Researcher: An aspartate between two prolines marks this site on our target, a bacterial 3-keto-disaccharide hydrolase domain-containing protein.

The target sequence is: MSLFTRSAAVLMLATLAGCAGSGGGAPWTTLVDGNSGLDNFVRSGGEANWSSFDGALQANQGGKDPSYLVSKSSYKDFQMRVEFWSSDDANSGVFMRCQETARITDENCYEANIFDQRPDPTYATGAIVKVAAVAQPAPKAGGKWNTYEITAQGDRLVLVLNGQKTVDVRDSKLASGPFALQWGRGTIKFRKVQIRPL

The starting nanobody is: DVQLVESGGGLVQPGGSLRLSCAASGFTISDYGSGWFRQAPGKEREFIGSIQSDSGKTFYAVSEKGRFTISRDNSKNTLYLQMNSLRPEDTAVYYCAAWGLDPTPNDDPYWGQGTLVTVSS

Predicted complex (target, then binder):
């Protein structure tokens, strides 16, 4: 009794799928992109009129108290890109490694400042308030689109405003926490906010 | 009644020196940041330098490095600006200012009335 069994020798060619993953840093997360991203934040502080309008998240009115859009995630080591437009009289900023979300200050966060008309220009636009002075005369952000590129890696803090490095310091006071976008005065618009962990 | 009063301005020859004073009242000057500005006719107000609260650390505009010195006498509640090697381009109204007195970050600084410095032969 011969059973005809065709044994097809299946040559298992293990194709090395070229996962050409250059070992990578983490991918970028986009939290603000034009008119989108307001829902990625929790509001804190005062009452500003945060809205999506004309290709940006923006505010131009509020009370005496600063208002914040606080990230829902915390970050330790990161790179951040922030595209913003500010009026000449704006007081705004990117607050990082915040220790609290209900009460945001320049003491419990690192504040990358957006404040051309700051009374003490030592910590105006381009500075980290009370941590790293900006060279005087400070750069002006008002009346145009600007890009902050921010690196926080361990105790190293680097700010690059419009391609110019304005801060490169070591400070170990704050290690991690959410970030926040501020309205304090004038008009501020954010059209792109991207972050990646390092 | 927060007040800042400058004094010590006047006419001085090129190459001369002048010391400006800013007497503070209604607050303790060392509890807040303060500094000096100037405004020449037809120009924007220009930052000269600042002195930080408590620590006394000073910061200067790049253009003023080495000629001007800011100091503070806490016992007299007074801020000073020592100006050396004066030039005609230093002719301006000089103002002192203090900031951070109001708990909100949006409050304007308190300004003195200004003191005129004229540098000419």
């Amino acid at each position: 009794m011969s059973l005809f069994t065709r044994s097809a020798a299946v040559l298992m060619l293990a194709t090395l799928a070229g996962c050409a993953g250059s070992g990578g840093g983490a991918p970028w997360t986009t939290l603000v992109d034009g008119n989108s991203g307001l829902d990625n934040f929790v509001r804190s502080g005062g009452e500003a009129n945060w809205s999506s309008f004309d290709g940006a998240l923006q505010a131009n009115q509020g009370g005496k108290d600063p208002s914040y859009l606080v990230s829902k995630s915390s970050y330790k080591d990161f790179q951040m890109r922030v595209e913003f437009w500010s009026s000449d009289d704006a007081n705004s900023g990117v607050f990082m490694r915040c220790q609290e979300t209900a009460r945001i200050t320049d003491e419990n966060c690192y504040e990358a400042n957006i404040f051309d008309q700051r009374p003490d220009p030592t910590y105006a636009t381009g500075a980290i308030v009370k941590v790293a002075a900006v060279a005087q005369p400070a750069p002006k952000a008002g009346g145009k689109w600007n890009t902050y590129e921010i690196t926080a890696q361990g105790d190293r803090l680097v700010l690059v405003l419009n391609g110019q490095k304005t801060v490169d310091v070591r400070d170990s006071k704050l290690a991690s926490g959410p970030f926040a976008l501020q309205w304090g005065r004038g008009t501020i618009k954010f059209r792109k906010v991207q972050i990646r962990p390092l | 009644d927060v007040q800042l009063v400058e004094s010590g301005g006047g006419l001085v020859q090129p190459g001369g020196s002048l010391r400006l004073s800013c007497a503070a009242s209604g607050f303790t000057i060392s509890d807040y940041g303060s500094g000096w500005f100037r405004q020449a006719p037809g120009k924007e107000r220009e930052f000269i330098g600042s002195i930080q609260s408590d620590s006394g650390k000073t910061f200067y505009a790049v253009s003023e490095k080495g000629r001007f010195t800011i100091s503070r006498d806490n016992s007299k509640n007074t801020l000073y600006l020592q100006m050396n090697s004066l030039r005609p381009e230093d002719t301006a109204v000089y103002y002192c200012a203090a900031w951070g007195l109001d708990p909100t970050p949006n409050d304007d600084p308190y300004w003195g009335q200004g003191t005129l410095v004229t540098v000419s032969s």

How do they meet?

Modeller: All structures and binding effects here are computed, not measured. Numbering is sequential along each chain, not an antibody scheme. That aspartate, Asp120, hydrogen-bonds to binder Trp99 in CDR3, while the binder's CDR2 and framework meet neighbouring loop residues.

Researcher: The first candidate changes binder Ser50 to Thr and Phe59 to Thr, in CDR2. Is it a poorer binder?

Modeller: Yes, it is predicted to be poorer than the start. Ser50 hydrogen-bonds to target Thr122, and Phe59 rests against target Thr122 and Ala133. The candidate has no reliable pose, and either mutation could be responsible.

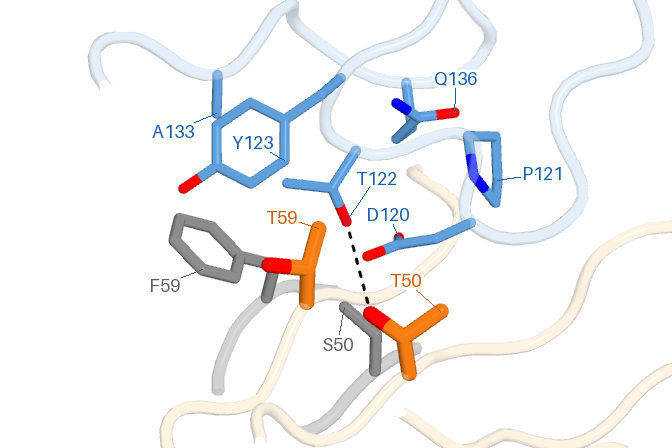
Ser50 to Thr and Phe59 to Thr, with old side chains gray, new ones orange, and target residues including Thr122 and Ala133 blue. Each close-up shows one of several predicted models, with close polar atoms joined by dashes; some don't hold up in repeat predictions, and the text doesn't count them.

Researcher: Is binding worse or better with Trp99 to Phe and Pro105 to Ser, in CDR3?

Modeller: Much worse, by prediction. Trp99 lies against target Pro119 and Asp120, and Pro105 against target Pro66. Phenylalanine cannot donate tryptophan's hydrogen bond, which may matter, but the mutations come together and the new placement is uncertain.

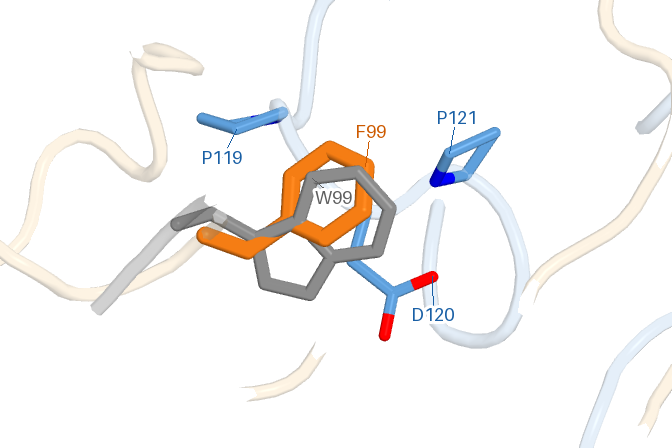
Trp99 to Phe, laid onto the earlier pose beside target Pro119, Asp120 and Pro121.

Researcher: Would you expect Pro105 to Phe alone to loosen the hold?

Modeller: Yes, the predicted hold loosens greatly, and no dependable pose emerges. A large aromatic ring may not fit where the compact proline meets target Pro66.

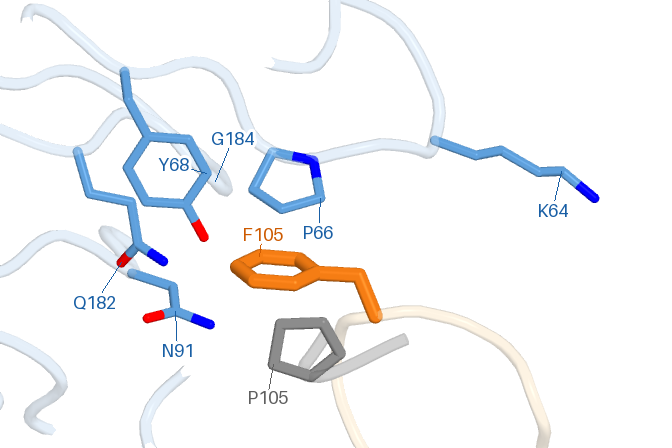
Pro105 to Phe near target Lys64, Pro66 and Asn91.

Researcher: Is the Phe59 to Gly candidate a poorer binder than the current lead?

Modeller: Yes, it is modelled as poorer, with an unsettled position. Glycine has no side chain to cover target Thr122 and Ala133, so lost packing is a likely cause.

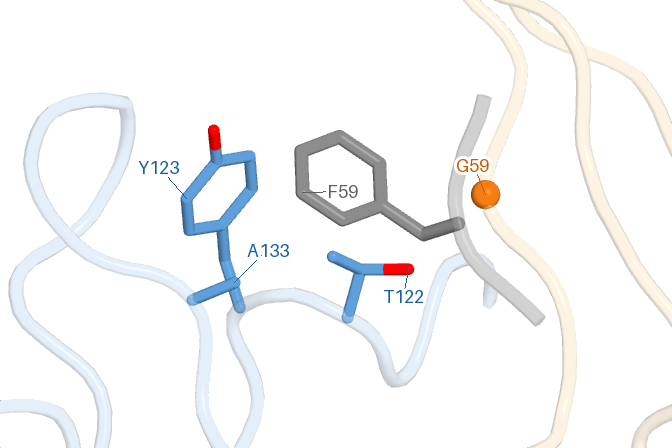
Phe59 to Gly near target Thr122, Tyr123 and Ala133.

Researcher: Is binding worse or better with Thr104 to Asn, in CDR3?

Modeller: Far better in the prediction, so this becomes the current lead. Thr104 only grazes target Lys64, and Asn104 makes no consistent contact, so the contacts do not explain the gain.

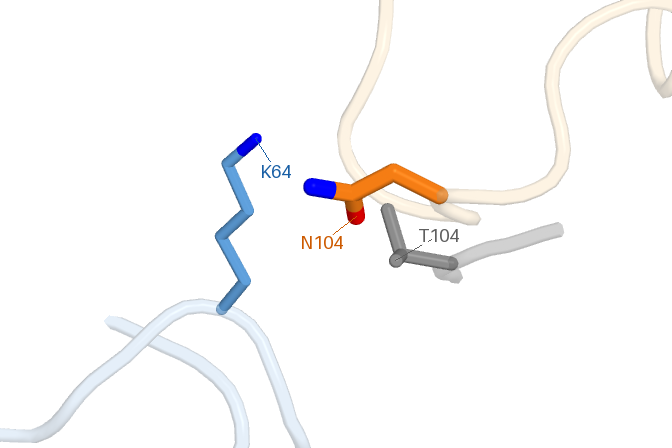
Thr104 to Asn near target Lys64.

Researcher: Would Asn106 to Ser with Pro109 to Phe, both in CDR3, loosen the hold?

Modeller: Yes, the computed hold is much looser. Asn106 hydrogen-bonds to target Asn91 and the Gly184 backbone and leans on Arg185, all in strands, while binder Pro109 meets target Pro119. Serine may be too short or phenylalanine too bulky, but there is no trustworthy pose to check.

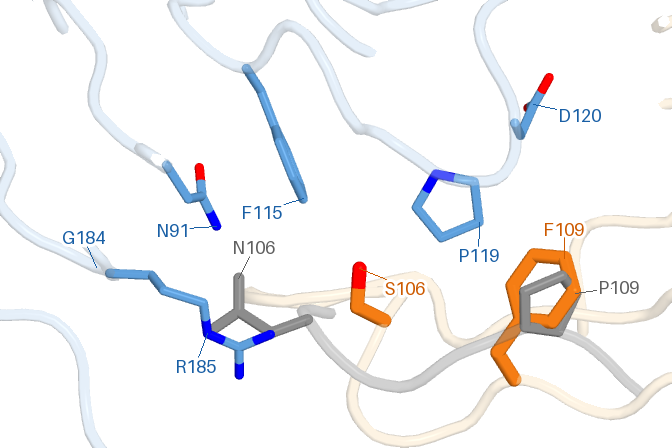
Asn106 to Ser and Pro109 to Phe near target Asn91, Pro119, Gly184 and Arg185.

Researcher: Does Gln52 to Thr, in CDR2, make a poorer binder?

Modeller: Yes, a far poorer one is predicted. Gln52 only brushes target Asp120, Thr122 and Tyr123, and threonine keeps no steady contact. Glutamine's reach may matter, though such light contacts hardly explain so large a loss.

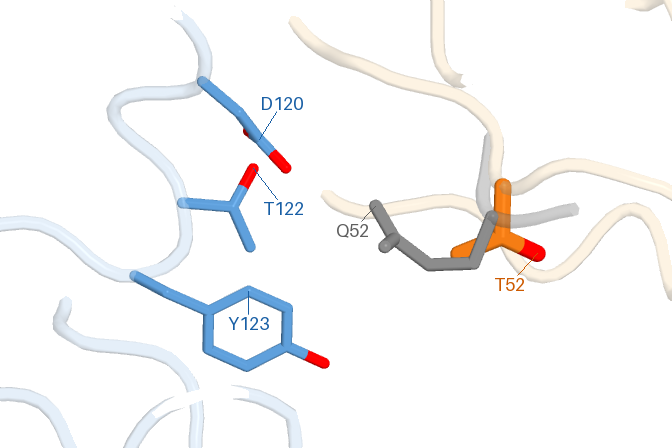
Gln52 to Thr near target Asp120, Thr122 and Tyr123.

Researcher: Is binding worse or better with Asn104 to Thr and Pro105 to Gln?

Modeller: Predicted binding is much worse. In the current lead, Asn104 has no regular partner and Pro105 skims target Asn91, Phe115 and Pro119. The candidate cannot be placed reliably. Undoing the earlier gain at binder position 104 probably contributes, but glutamine's share is unknown.

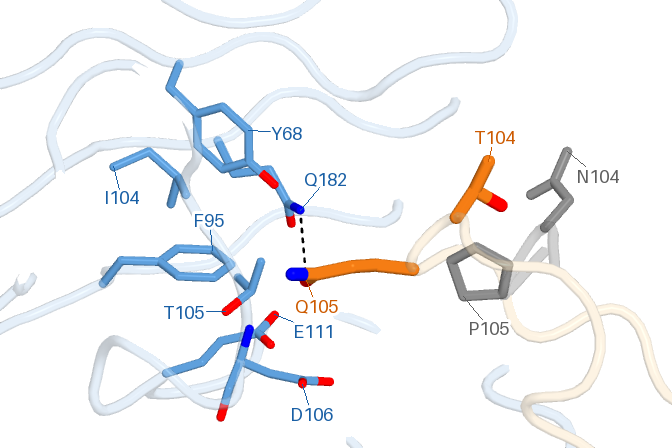
Asn104 to Thr and Pro105 to Gln, with target residues including Tyr68, Asp106 and Gln182.

Researcher: Would you expect Trp99 to Tyr to loosen the hold?

Modeller: Yes, I would expect it to loosen sharply. Trp99 both presses on target Asp120 and hydrogen-bonds to it, whereas tyrosine yields no clear pose. Tyrosine is also an aromatic donor, which suggests that the indole's shape and donor position matter.

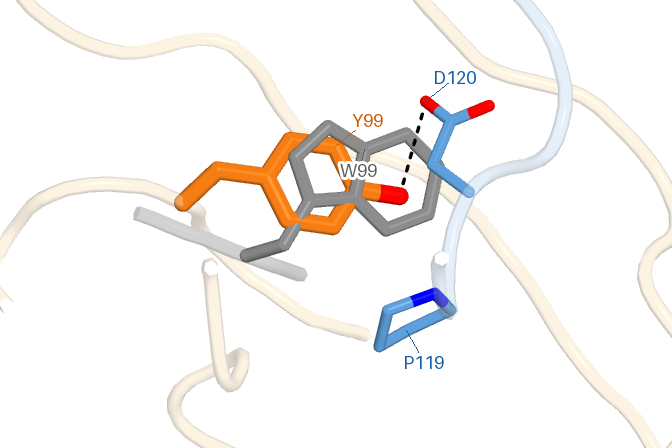
Trp99 to Tyr near target Pro119 and Asp120.

Researcher: Is the candidate with Trp99 to Lys and Asn106 to Thr a poorer binder?

Modeller: Yes, far poorer as modelled, with its placement in doubt. Lysine could pair with target Asp120 but lacks the flat ring, and threonine lacks the amide that links target Asn91 and Gly184. Either loss could account for it.

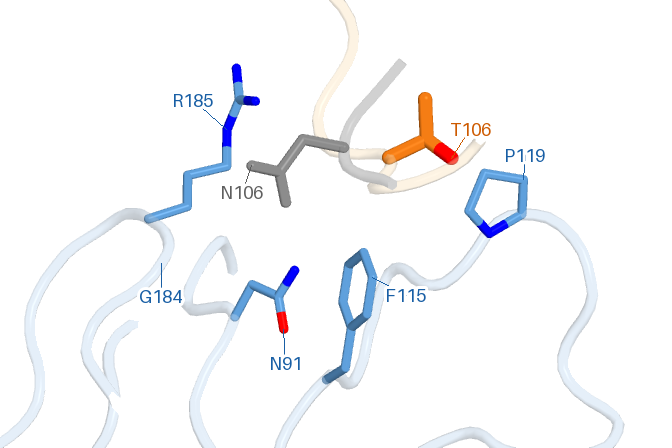
Asn106 to Thr near target Asn91, Gly184 and Arg185.

Researcher: Is binding worse or better with Ser34 to Met in CDR1 and Ser53 to Gly in CDR2?

Modeller: Better, by prediction, and both join Asn104 in the current lead. Neither position steadily touches the target before or after. The effect may come through the nanobody's own packing or loop shape, and neither mutation can be credited alone.

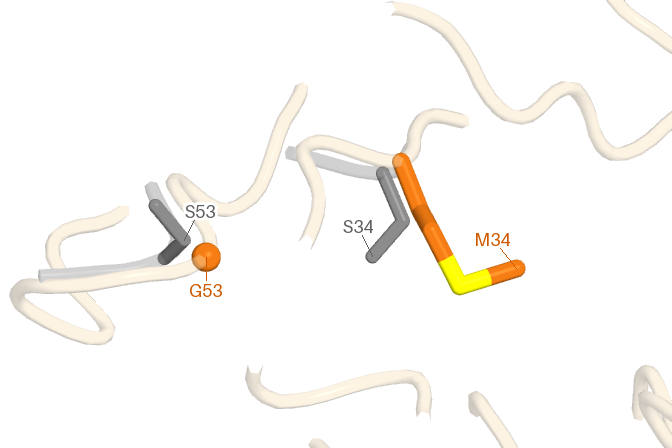
Ser34 to Met and Ser53 to Gly, with no target residue close enough to draw.

Researcher: Would Gln52 to Thr with Phe59 to Leu loosen the hold?

Modeller: Yes, the modelled hold weakens greatly. In the current lead, Gln52 now hydrogen-bonds to target Asp120, and Phe59 still covers target Thr122 and Ala133. Threonine may fall short and leucine offers no flat face, but the pose is too uncertain to tell.

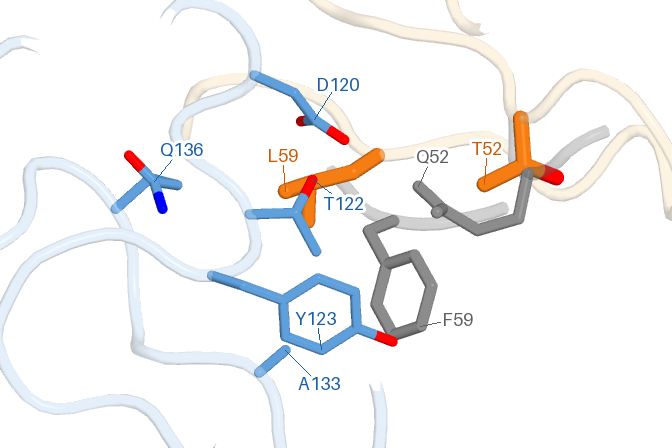
Gln52 to Thr and Phe59 to Leu near target Asp120, Thr122 and Ala133.

Researcher: Does Gly33 to Asp, in CDR1, with Gly53 to Ser make a poorer binder?

Modeller: Yes, it is predicted to be far poorer. Gly33 has no stable contact, but the new aspartate sits near target Asp120, where the negative charges probably repel. Binder position 53 has no steady partner either way, though reverting it may also cost something.

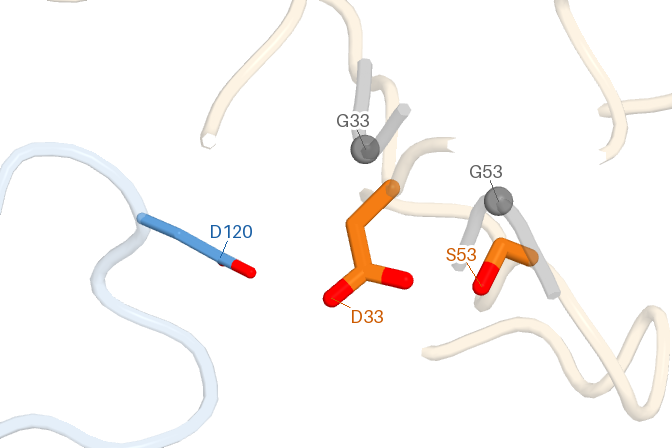
Gly33 to Asp and Gly53 to Ser, with target Asp120.

Researcher: Is binding worse or better with Ser50 to His and Trp99 to Asn?

Modeller: Much worse as computed, with no convincing placement. Histidine may crowd the spot where serine bonds to target Thr122, and asparagine is probably too small to replace tryptophan against target Pro119 and Asp120.

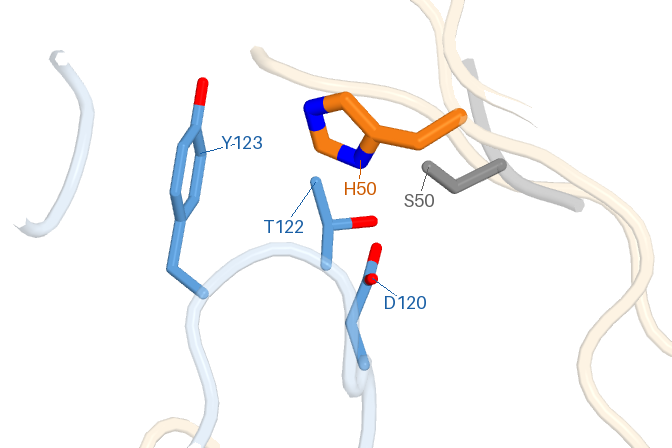
Ser50 to His near target Asp120, Thr122 and Tyr123.

Researcher: Would you expect Leu101 to Phe with Pro105 to Glu, both in CDR3, to loosen the hold?

Modeller: No, the predicted hold tightens, and both are kept. Where proline lightly touches target Asn91, Phe115 and Pro119, glutamate forms a salt bridge with target Arg118, despite the like charge of target Asp106 nearby. Binder Asn104 also gains packing against target Pro66, a hydrogen bond to the target Lys64 backbone, and another from its own backbone to target Asn91. The salt bridge, which serine, phenylalanine and glutamine cannot make, may help. Binder position 101 has no consistent contact before or after, yet its share cannot be separated.

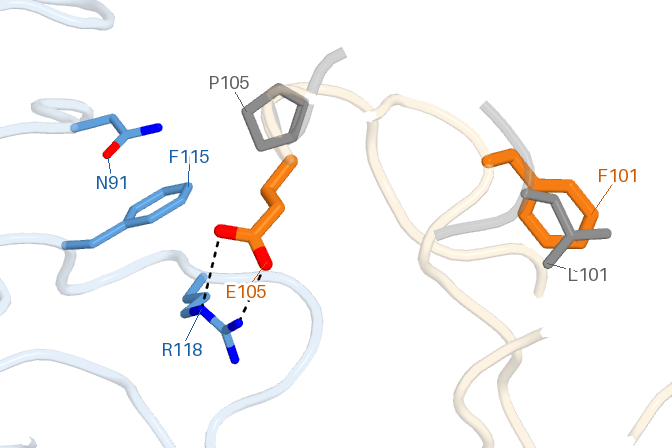
Leu101 to Phe and Pro105 to Glu, with target Asn91, Phe115 and Arg118.

Researcher: Which design is best overall?

Modeller: That last candidate, predicted to bind far better than the start, with a confidently modelled interface. It carries Ser34 to Met, Ser53 to Gly, Leu101 to Phe, Thr104 to Asn and Pro105 to Glu.

Its sequence is: DVQLVESGGGLVQPGGSLRLSCAASGFTISDYGMGWFRQAPGKEREFIGSIQGDSGKTFYAVSEKGRFTISRDNSKNTLYLQMNSLRPEDTAVYYCAAWGFDPNENDDPYWGQGTLVTVSS

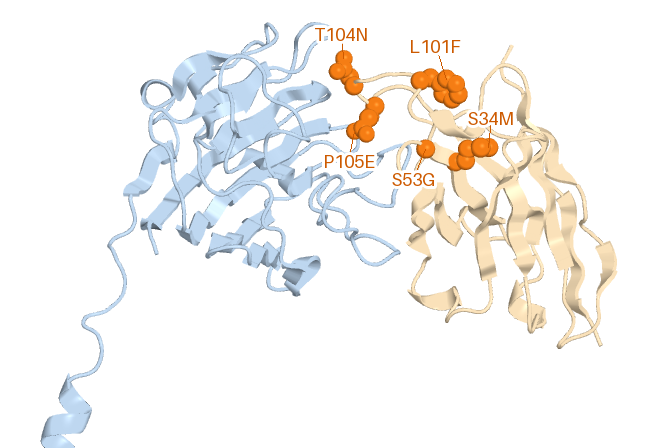
The whole final complex, target pale blue and binder pale orange, with side chains that differ from the start as orange spheres.

Researcher: What does this target want from a binder?

Modeller: The predictions favor well-placed donors around target Asp120: the indole of binder Trp99 and the long amide of Gln52. They favor small, polar Ser50 and aromatic Phe59 beside target Thr122, and the amide of binder Asn106 linking target Asn91 and Gly184. Binder Pro109 meets target Pro119, while framework Phe37, Phe47 and Val62, never varied, together cover target Pro121 and Gln136.

In the binder they also favor Asn104, acidic Glu105 together with Phe101, and Met34 together with Gly53. They argue against replacing Trp99 even with another aromatic, shortening Gln52, shrinking Phe59, putting a bulky ring at position 105 and, probably, bringing negative charge near target Asp120.